User: My target is an N-acetyltransferase domain-containing protein: MPSLTFRAPTPADTDRCFEIENTAYEGDEAATHAKIATRIAQYPQGFLLLEEDGIIVGFINSGCAHQVIMADEAFKELVGHDPDAPNVVIMSVVVDPAHQGKGYSTRLMEAFVEQARGLGKRTIHLMCKERHVALYRKLGYQYVRPSPSDHGGMAWHEMVMAL

My starting design is a 71-residue minibinder: SFIEELKEALAEAKTFQERAIILSKYYREVEKGGVSEEDKEELMEIIRENIKKSTRKNLIEFYKFILEKLQ

Co-folded model of the target and the binder:
Amino acid sequence: MPSLTFRAPTPADTDRCFEIENTAYEGDEAATHAKIATRIAQYPQGFLLLEEDGIIVGFINSGCAHQVIMADEAFKELVGHDPDAPNVVIMSVVVDPAHQGKGYSTRLMEAFVEQARGLGKRTIHLMCKERHVALYRKLGYQYVRPSPSDHGGMAWHEMVMAL
Amino acid sequence: SFIEELKEALAEAKTFQERAIILSKYYREVEKGGVSEEDKEELMEIIRENIKKSTRKNLIEFYKFILEKLQ
């Protein structure tokens, strides 16, 4: 049985996270190497890795805001991020395609939610494709609205979980 | 063979993203070791061709990244 561990990243993890990001997303929504490096450097406490047998196979990254504006592109570089703010904004939830179908995205989200509760956060916000709305509802998120964001030319949907 | 399997997988790919997934998989096989220098060079050339044909900026950045790691 594989050994699964969750951990925060270090700068040495940037290259592997970039690889996963670019193989898991379609279109132009994948973060650049520089954005991933910034997220790891500036808020590692909001960046959660899943390892299978010592190999990173997925991650969630985030920032924190006092006022959540999902259309704020500068926030993807953590401009306006305040680690003491009560609202978590997820920017990526990804699993390496070679390791999909094992429930790892659910395991990642469950661990991330537990971590956010432990930090005293009040909400978690994310954007997802329509095909994932039902999944996030089952995980405890509520549908908010379609977003004006059109990364990758596809509609995105804002969801929120109260912690 | 390594290159024959790669070419067969790429022939079945329907999207640019499917091609990126395949190329990433084979790049990681090279990093594990046991792939001949001839096969590694052919993989690198296939990646270079995909850079020339791609119009998606994030995929071009990704392909340049894996090409650099293979060198």

How does it sit?

Reply: The structures and outcomes here are all computed, not measured. The binder docks through helices 2 and 4. On helix 2, Gln17 hydrogen-bonds to the target backbone at Asn22, Thr23 and Tyr25, Ile21 rests against target Thr23 and Pro97, and Ser24, Tyr27 and Arg28 surround target Glu19. On helix 4, Phe62 covers target Glu19, Asn22 and Thr23, Phe65 meets target Asp15 and Phe18, and Lys69 forms a salt bridge with that aspartate.

User: Would ordering Gln17→Leu/Phe62→Arg give me a better binder?

Reply: No, it is predicted to be much worse, with no reliable placement on the target. Leucine cannot make Gln17's side-chain hydrogen bonds, and arginine puts a charge where a ring lay against the target helix. Either could be responsible.

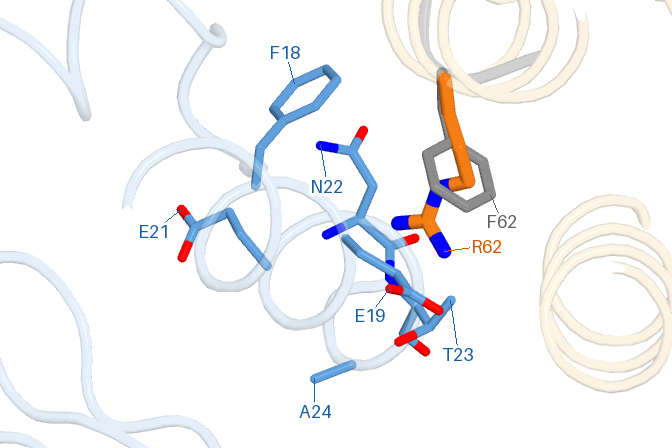
Phe62→Arg laid onto the earlier pose, with the old side chain gray, the new one orange, and target residues including Glu19, Asn22 and Thr23 blue. Here and below, any dashes link polar atoms that lie close in one sampled model; the text counts only contacts that most of the models share.

User: Is Arg28→Lys/Lys57→His likely to reinforce the interaction?

Reply: No, the prediction is that it is badly undermined, leaving no clear docking. Lysine keeps Arg28's charge but has less reach toward target Glu19, while binder Lys57 has no stable contact to lose. The contacts don't explain so large a drop.

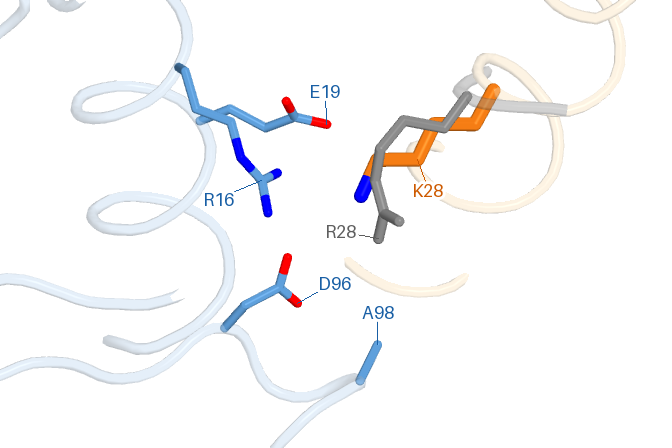
Arg28→Lys beside target Arg16, Glu19 and Asp96.

User: Would swapping the baseline for Leu23→Gly/Phe62→Leu improve our hit?

Reply: Yes, a large predicted improvement, and this becomes the baseline. Binder Leu62 still touches target Glu19 and Asn22 but leaves Thr23, and binder Asn58 now meets target Asp28. Binder position 23 makes no lasting contact either way. A smaller side chain at 62 may let helix 4 settle better, though the two changes can't be separated.

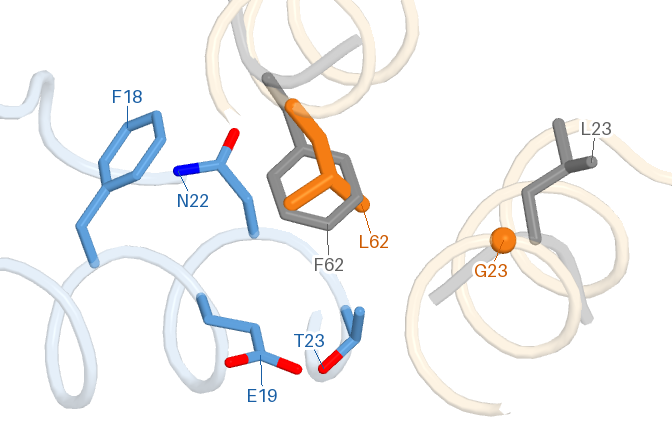
Phe62→Leu and Leu23→Gly, with target Phe18, Glu19, Asn22 and Thr23.

User: Quick check on Arg28→Glu/Phe65→Asn: gain, loss, or wash?

Reply: A heavy computed loss, with no dependable bound arrangement. Binder Arg28 pairs with target Glu19 and Asp96, which would probably repel a glutamate. Asparagine also removes the ring lying against target Asp15 and Phe18.

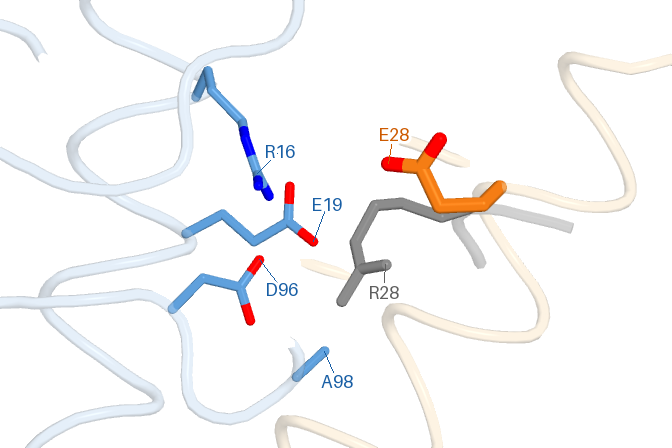
Arg28→Glu laid onto the earlier pose, near target Arg16, Glu19 and Asp96.

User: Would I get a better binder by ordering Arg28→Lys/Leu62→Tyr?

Reply: No, expect a far worse one, whose position is unresolved. Tyrosine may crowd target Glu19 and Asn22, where leucine fits, and lysine may not hold both of Arg28's salt bridges.

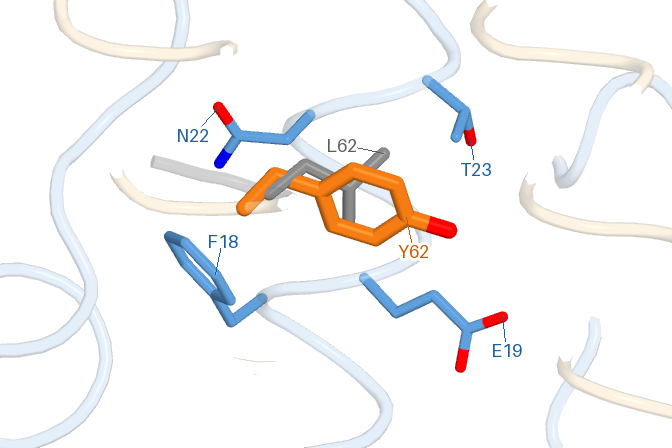
Leu62→Tyr laid onto the earlier pose, near target Glu19, Asn22 and Thr23.

User: Should Leu62→Val/Lys69→Tyr strengthen the interaction?

Reply: No, it is predicted to weaken sharply, and no convincing complex emerges. Tyrosine forfeits Lys69's salt bridge to target Asp15. Valine, shorter and less suited to helices than leucine, may fall short of target Glu19 and Asn22.

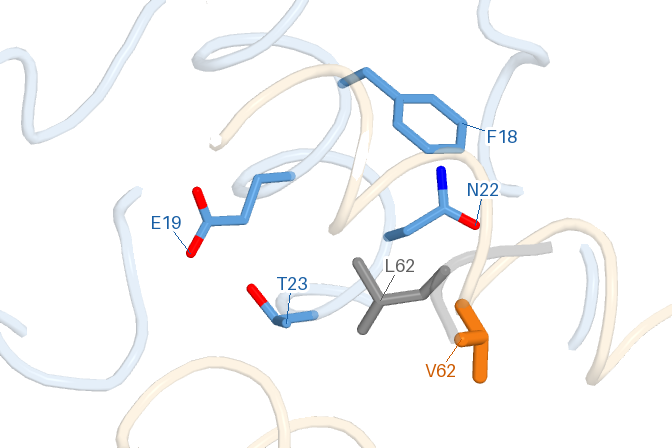
Leu62→Val laid onto the earlier pose, near target Glu19, Asn22 and Thr23.

User: Would moving to Ala20→Lys/Arg28→Lys be an improvement?

Reply: Yes, a large one as modelled, and both changes carry forward. Binder Ala20 only grazes the target, whereas Lys20 lies along target Asn22 and hydrogen-bonds to the backbone there and at Tyr25. Binder Lys28 keeps the salt bridge to target Glu19 but loses Asp96. Lys20 plausibly drives the gain, since its amine suits exposed carbonyls, but this step doesn't isolate it.

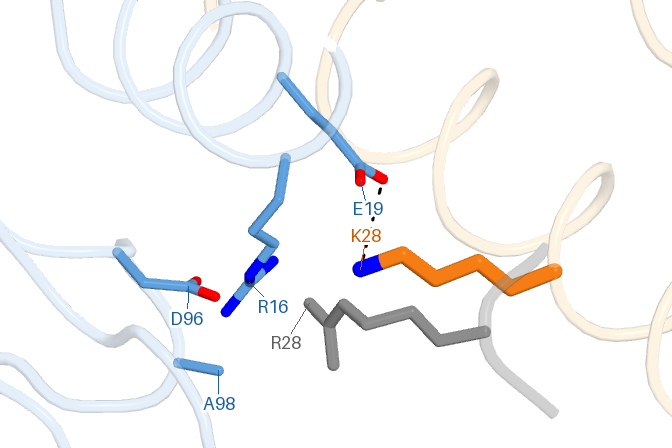
Arg28→Lys with target Arg16, Glu19, Asp96 and Ala98.

User: Lys57→Asn/Glu61→Asp/Leu62→Met: gain, loss, or wash?

Reply: A predicted loss. Binder position 57 lets go of target Asp28. The shorter Asp61 keeps target Phe18 but no longer reaches Thr32 or the His33 backbone, while Met62 still touches target Asn22. Helix 4 seems to lose anchoring.

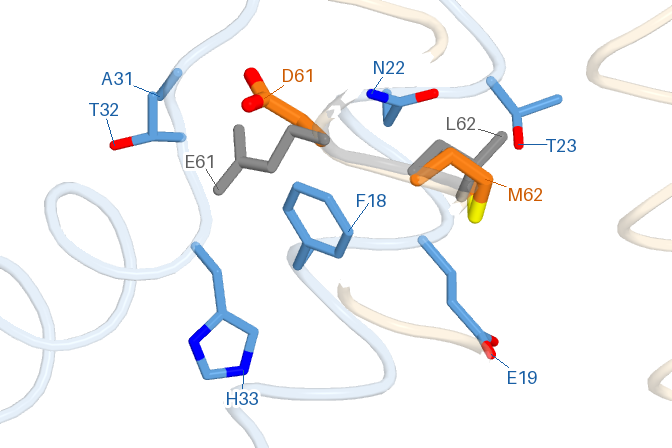
Glu61→Asp and Leu62→Met, with target Phe18, Asn22, Thr32 and His33.

User: Would ordering Phe16→Leu/Ile66→Val get me a better binder?

Reply: Yes, it is predicted to be better, and it becomes the baseline. Binder Phe16 spans target Glu26, Gly27 and Asp28; leucine touches only Gly27, whose backbone gains a hydrogen bond from binder Lys20. Less bulk may let that loop approach the lysine. Binder position 66 stays off the interface but could contribute indirectly.

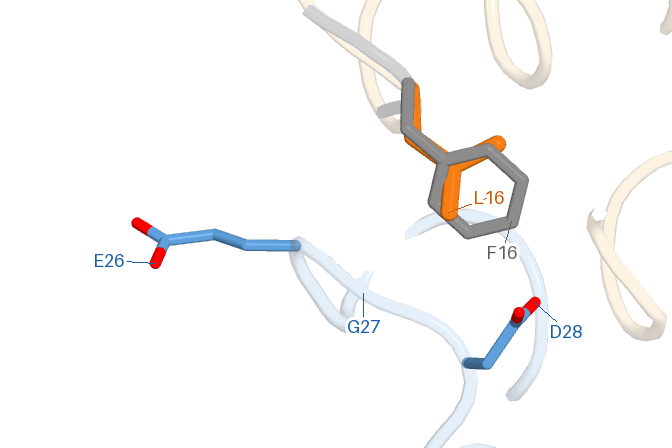
Phe16→Leu beside target Glu26, Gly27 and Asp28.

User: Is the interaction likely to be reinforced by Leu16→Gln/Leu62→Lys?

Reply: No, modelled binding is severely undermined, with no settled placement. The leucines touch target Gly27 and Asn22 respectively, and polar replacements probably cost more to bury there.

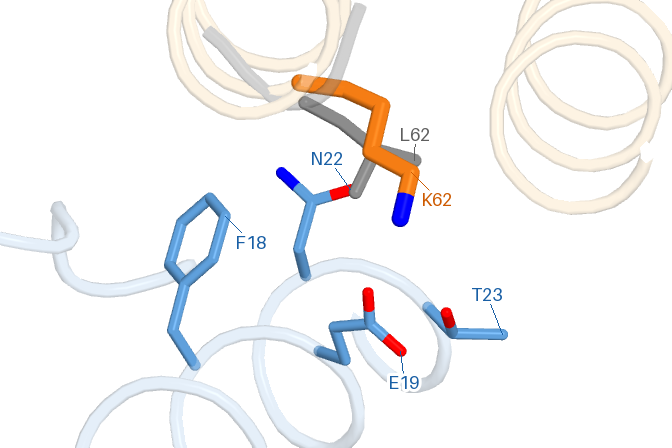
Leu62→Lys beside target Phe18, Glu19 and Asn22.

User: Would Lys20→Tyr/Lys57→Glu improve on the baseline?

Reply: No, it is a major predicted setback, and the docking becomes uncertain. Tyrosine can't reproduce Lys20's bonds to the target backbone at Asn22, Tyr25 and Gly27. Binder Glu57 would also bring a negative charge near target Asp28.

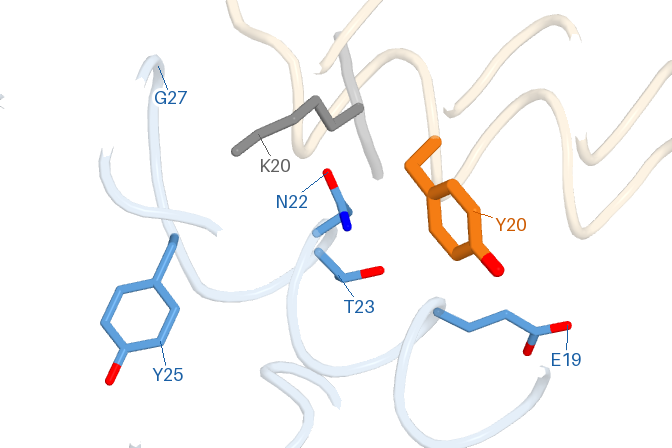
Lys20→Tyr beside target Asn22, Tyr25 and Gly27.

User: Gain, loss, or wash for Arg56→Asn/Glu61→Ser/Phe65→Lys?

Reply: A large computed loss. Binder Asn56 reduces a salt bridge with target Asp28 to a hydrogen bond, and Ser61 loses target Thr32 and His33. Binder Lys65 gains a salt bridge to target Asp15 but leaves Phe18. The new pairing apparently can't cover those losses.

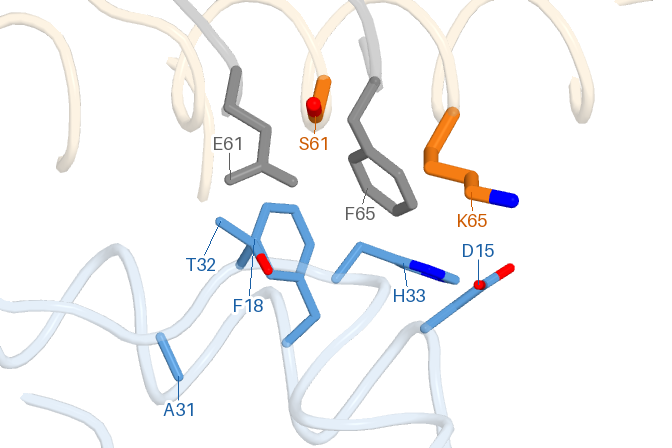
Phe65→Lys and Glu61→Ser, with target Asp15, Phe18, Thr32 and His33.

User: Would Gln17→Glu/Arg56→Gln be a better binder to order?

Reply: No, it is expected to be far worse, lacking a well-defined bound position. Binder Gln17 bonds to the target backbone at Thr23 and Ala24, and glutamate has no hydrogen to donate there. Gln56 gives up the charge pairing with target Asp28. Both changes make the binder more negative beside an acidic loop.

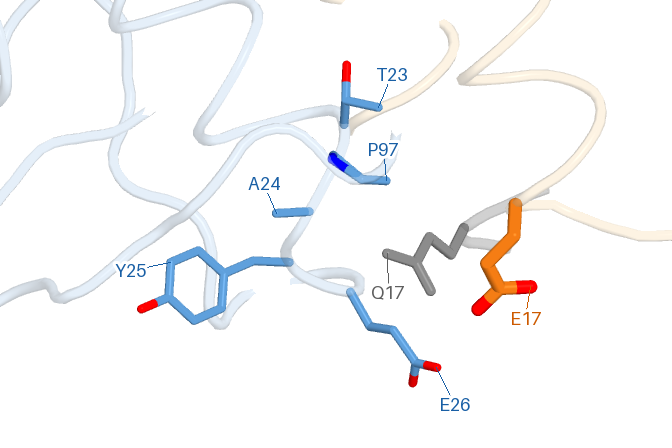
Gln17→Glu beside target Thr23, Ala24, Tyr25 and Glu26.

User: Is Gln17→Tyr/Leu59→Phe likely to tighten the interaction?

Reply: No, predicted binding falls steeply, with no trustworthy docking. Tyrosine is probably too bulky for Gln17's niche against the target backbone. Binder Leu59 only brushes target Asp28, so the phenylalanine's role is unclear.

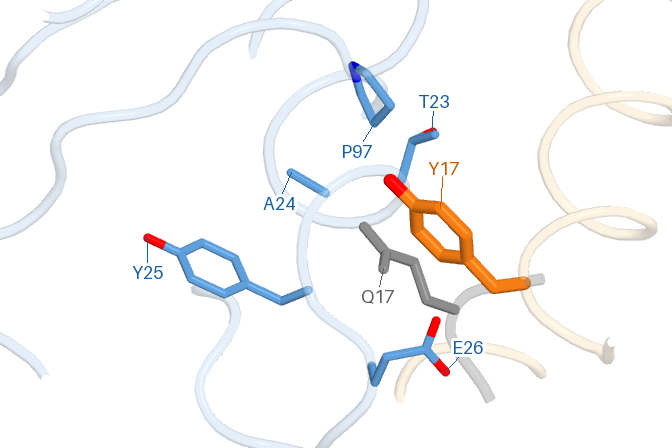
Gln17→Tyr beside target Thr23, Ala24, Glu26 and Pro97.

User: Would swapping in Leu6→Val/Tyr26→Ile/Glu31→Val improve our hit?

Reply: Yes, a predicted improvement, and it becomes the baseline. None of these positions steadily contacts the target, before or after. Elsewhere, binder Lys20 gains contact with target Thr23, and Lys28 switches from target Glu19 to Asp96. The helices may shift subtly, but the contacts offer no direct explanation.

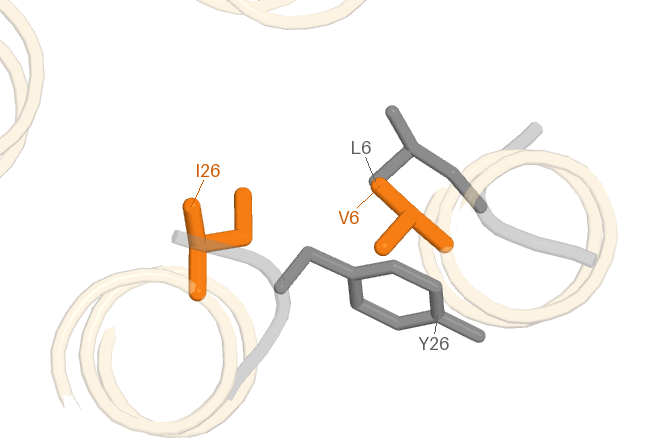
Leu6→Val and Tyr26→Ile, with no target residue close enough to draw.

User: Quick check on Ile21→Val/Lys57→His/Phe65→Ile: gain, loss, or wash?

Reply: A modelled loss. Binder Val21 no longer reaches target Pro97, and His57 trades a backbone hydrogen bond to target Asp28 for contact with Thr32. Binder Ile65 retains target Asp15, Phe18 and His33, so the other two changes look likelier causes.

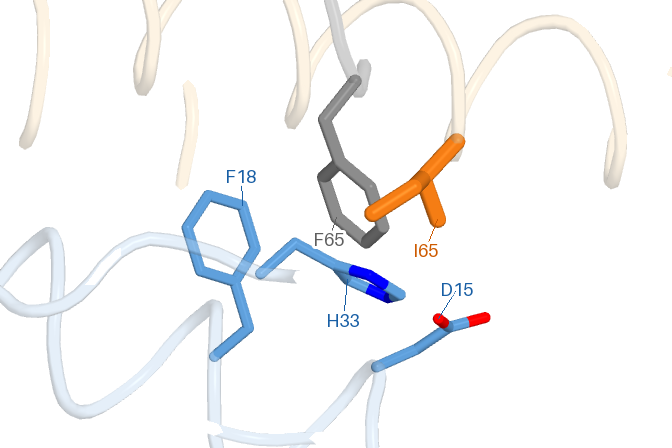
Phe65→Ile beside target Asp15, Phe18 and His33.

User: Would ordering Lys20→Tyr/Lys28→Val give me a better binder?

Reply: No, a much worse one by prediction, with no clear binding arrangement. This step removes both Lys20's bonds to the target backbone and Lys28's salt bridge to target Asp96, probably a costly withdrawal of positive charge from an acidic surface.

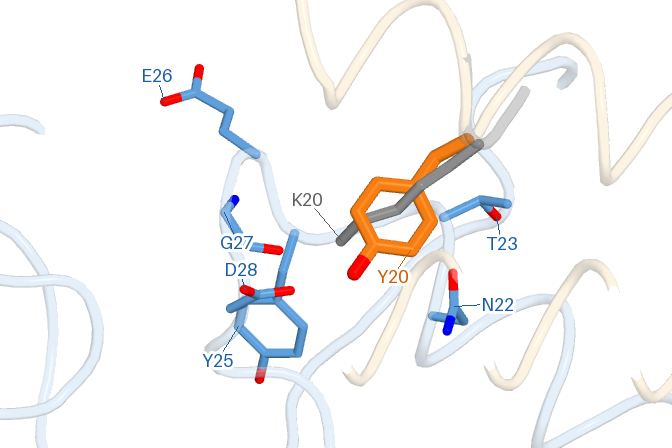
Lys20→Tyr laid onto the earlier pose, near target Asn22, Tyr25 and Gly27.

User: Is Lys28→Tyr/Glu61→Tyr likely to reinforce the interaction?

Reply: No, it is predicted to weaken. Binder Tyr28 hydrogen-bonds to target Arg16 and Glu19 and removes a like-charge encounter with that arginine, but sacrifices the Asp96 salt bridge. Binder Tyr61 keeps target Thr32 while losing Phe18 and the His33 backbone bond. The losses seem to outweigh the gains.

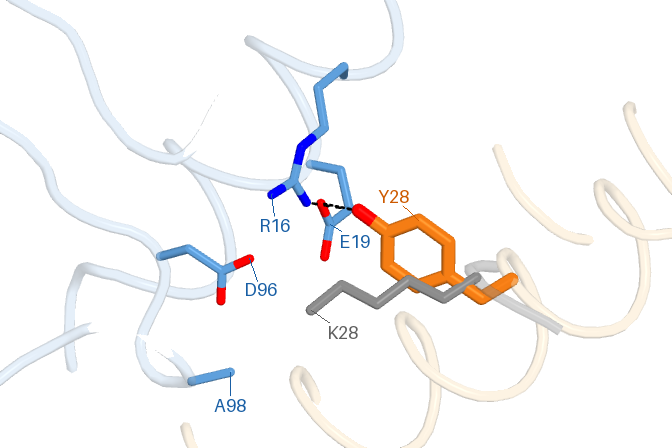
Lys28→Tyr beside target Arg16, Glu19 and Asp96.

User: Would replacing the baseline with Lys20→Asp/Glu61→Lys be an improvement?

Reply: No, a severe computed setback, and the binder can't be placed reliably. Aspartate would face the target carbonyls that accept Lys20's hydrogen bonds, with none to offer. Lysine likewise can't take over Glu61's likely role as an acceptor for the target's His33 backbone.

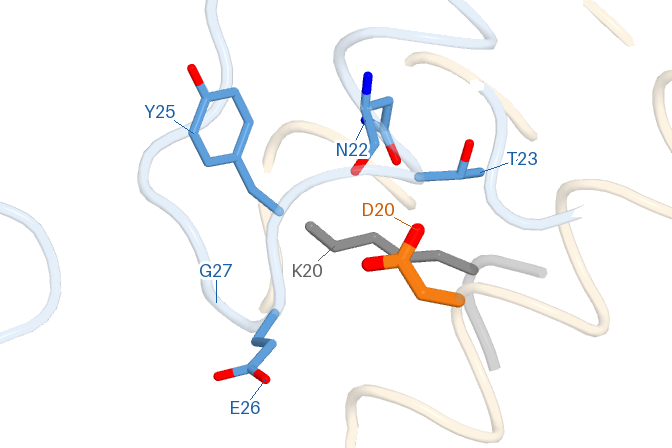
Lys20→Asp laid onto the earlier pose, near target Asn22, Tyr25 and Gly27.

User: Which design comes out best, and what does this target want?

Reply: The best is the current baseline: SFIEEVKEALAEAKTLQERKIIGSKIYKEVVKGGVSEEDKEELMEIIRENIKKSTRKNLIELYKFVLEKLQ

It carries Leu6→Val/Phe16→Leu/Ala20→Lys/Leu23→Gly/Tyr26→Ile/Arg28→Lys/Glu31→Val/Phe62→Leu/Ile66→Val. It is predicted to bind far better than the start, with a confidently modelled interface.

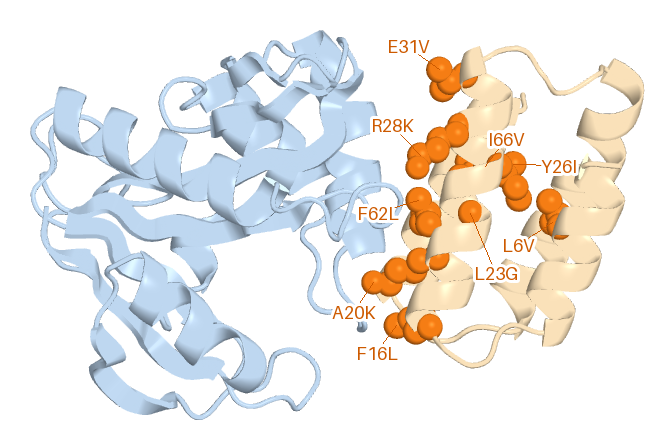
The whole final complex, target pale blue and binder pale orange, with side chains that differ from the start as orange spheres.

Every step combines changes, so preferences at single positions are inferences. On helix 2, the predictions favor hydrogen-bond donors, Gln17 and Lys20, facing the target backbone from Asn22 to Gly27. Moderate hydrophobic side chains flank them, Leu16 on target Gly27 and Ile21 on target Pro97. Binder Ser24 and Tyr27 meet target Glu19, and a positive residue at binder position 28 pairs with target Glu19 or Asp96.

In and just before helix 4, they favor Arg56, Lys57 and Asn58 holding the target loop around Asp28, and a glutamate at 61 long enough to reach the target's His33 backbone. Leucine at 62 suits target Asn22, a hydrophobic residue at 65 covers target Phe18, and Lys69 pairs with target Asp15.

The predictions disfavor variants that put acids or aromatic rings at binder positions 17 or 20, place charge at 62, shorten 21 or 61, or remove the positive residues facing this largely acidic site.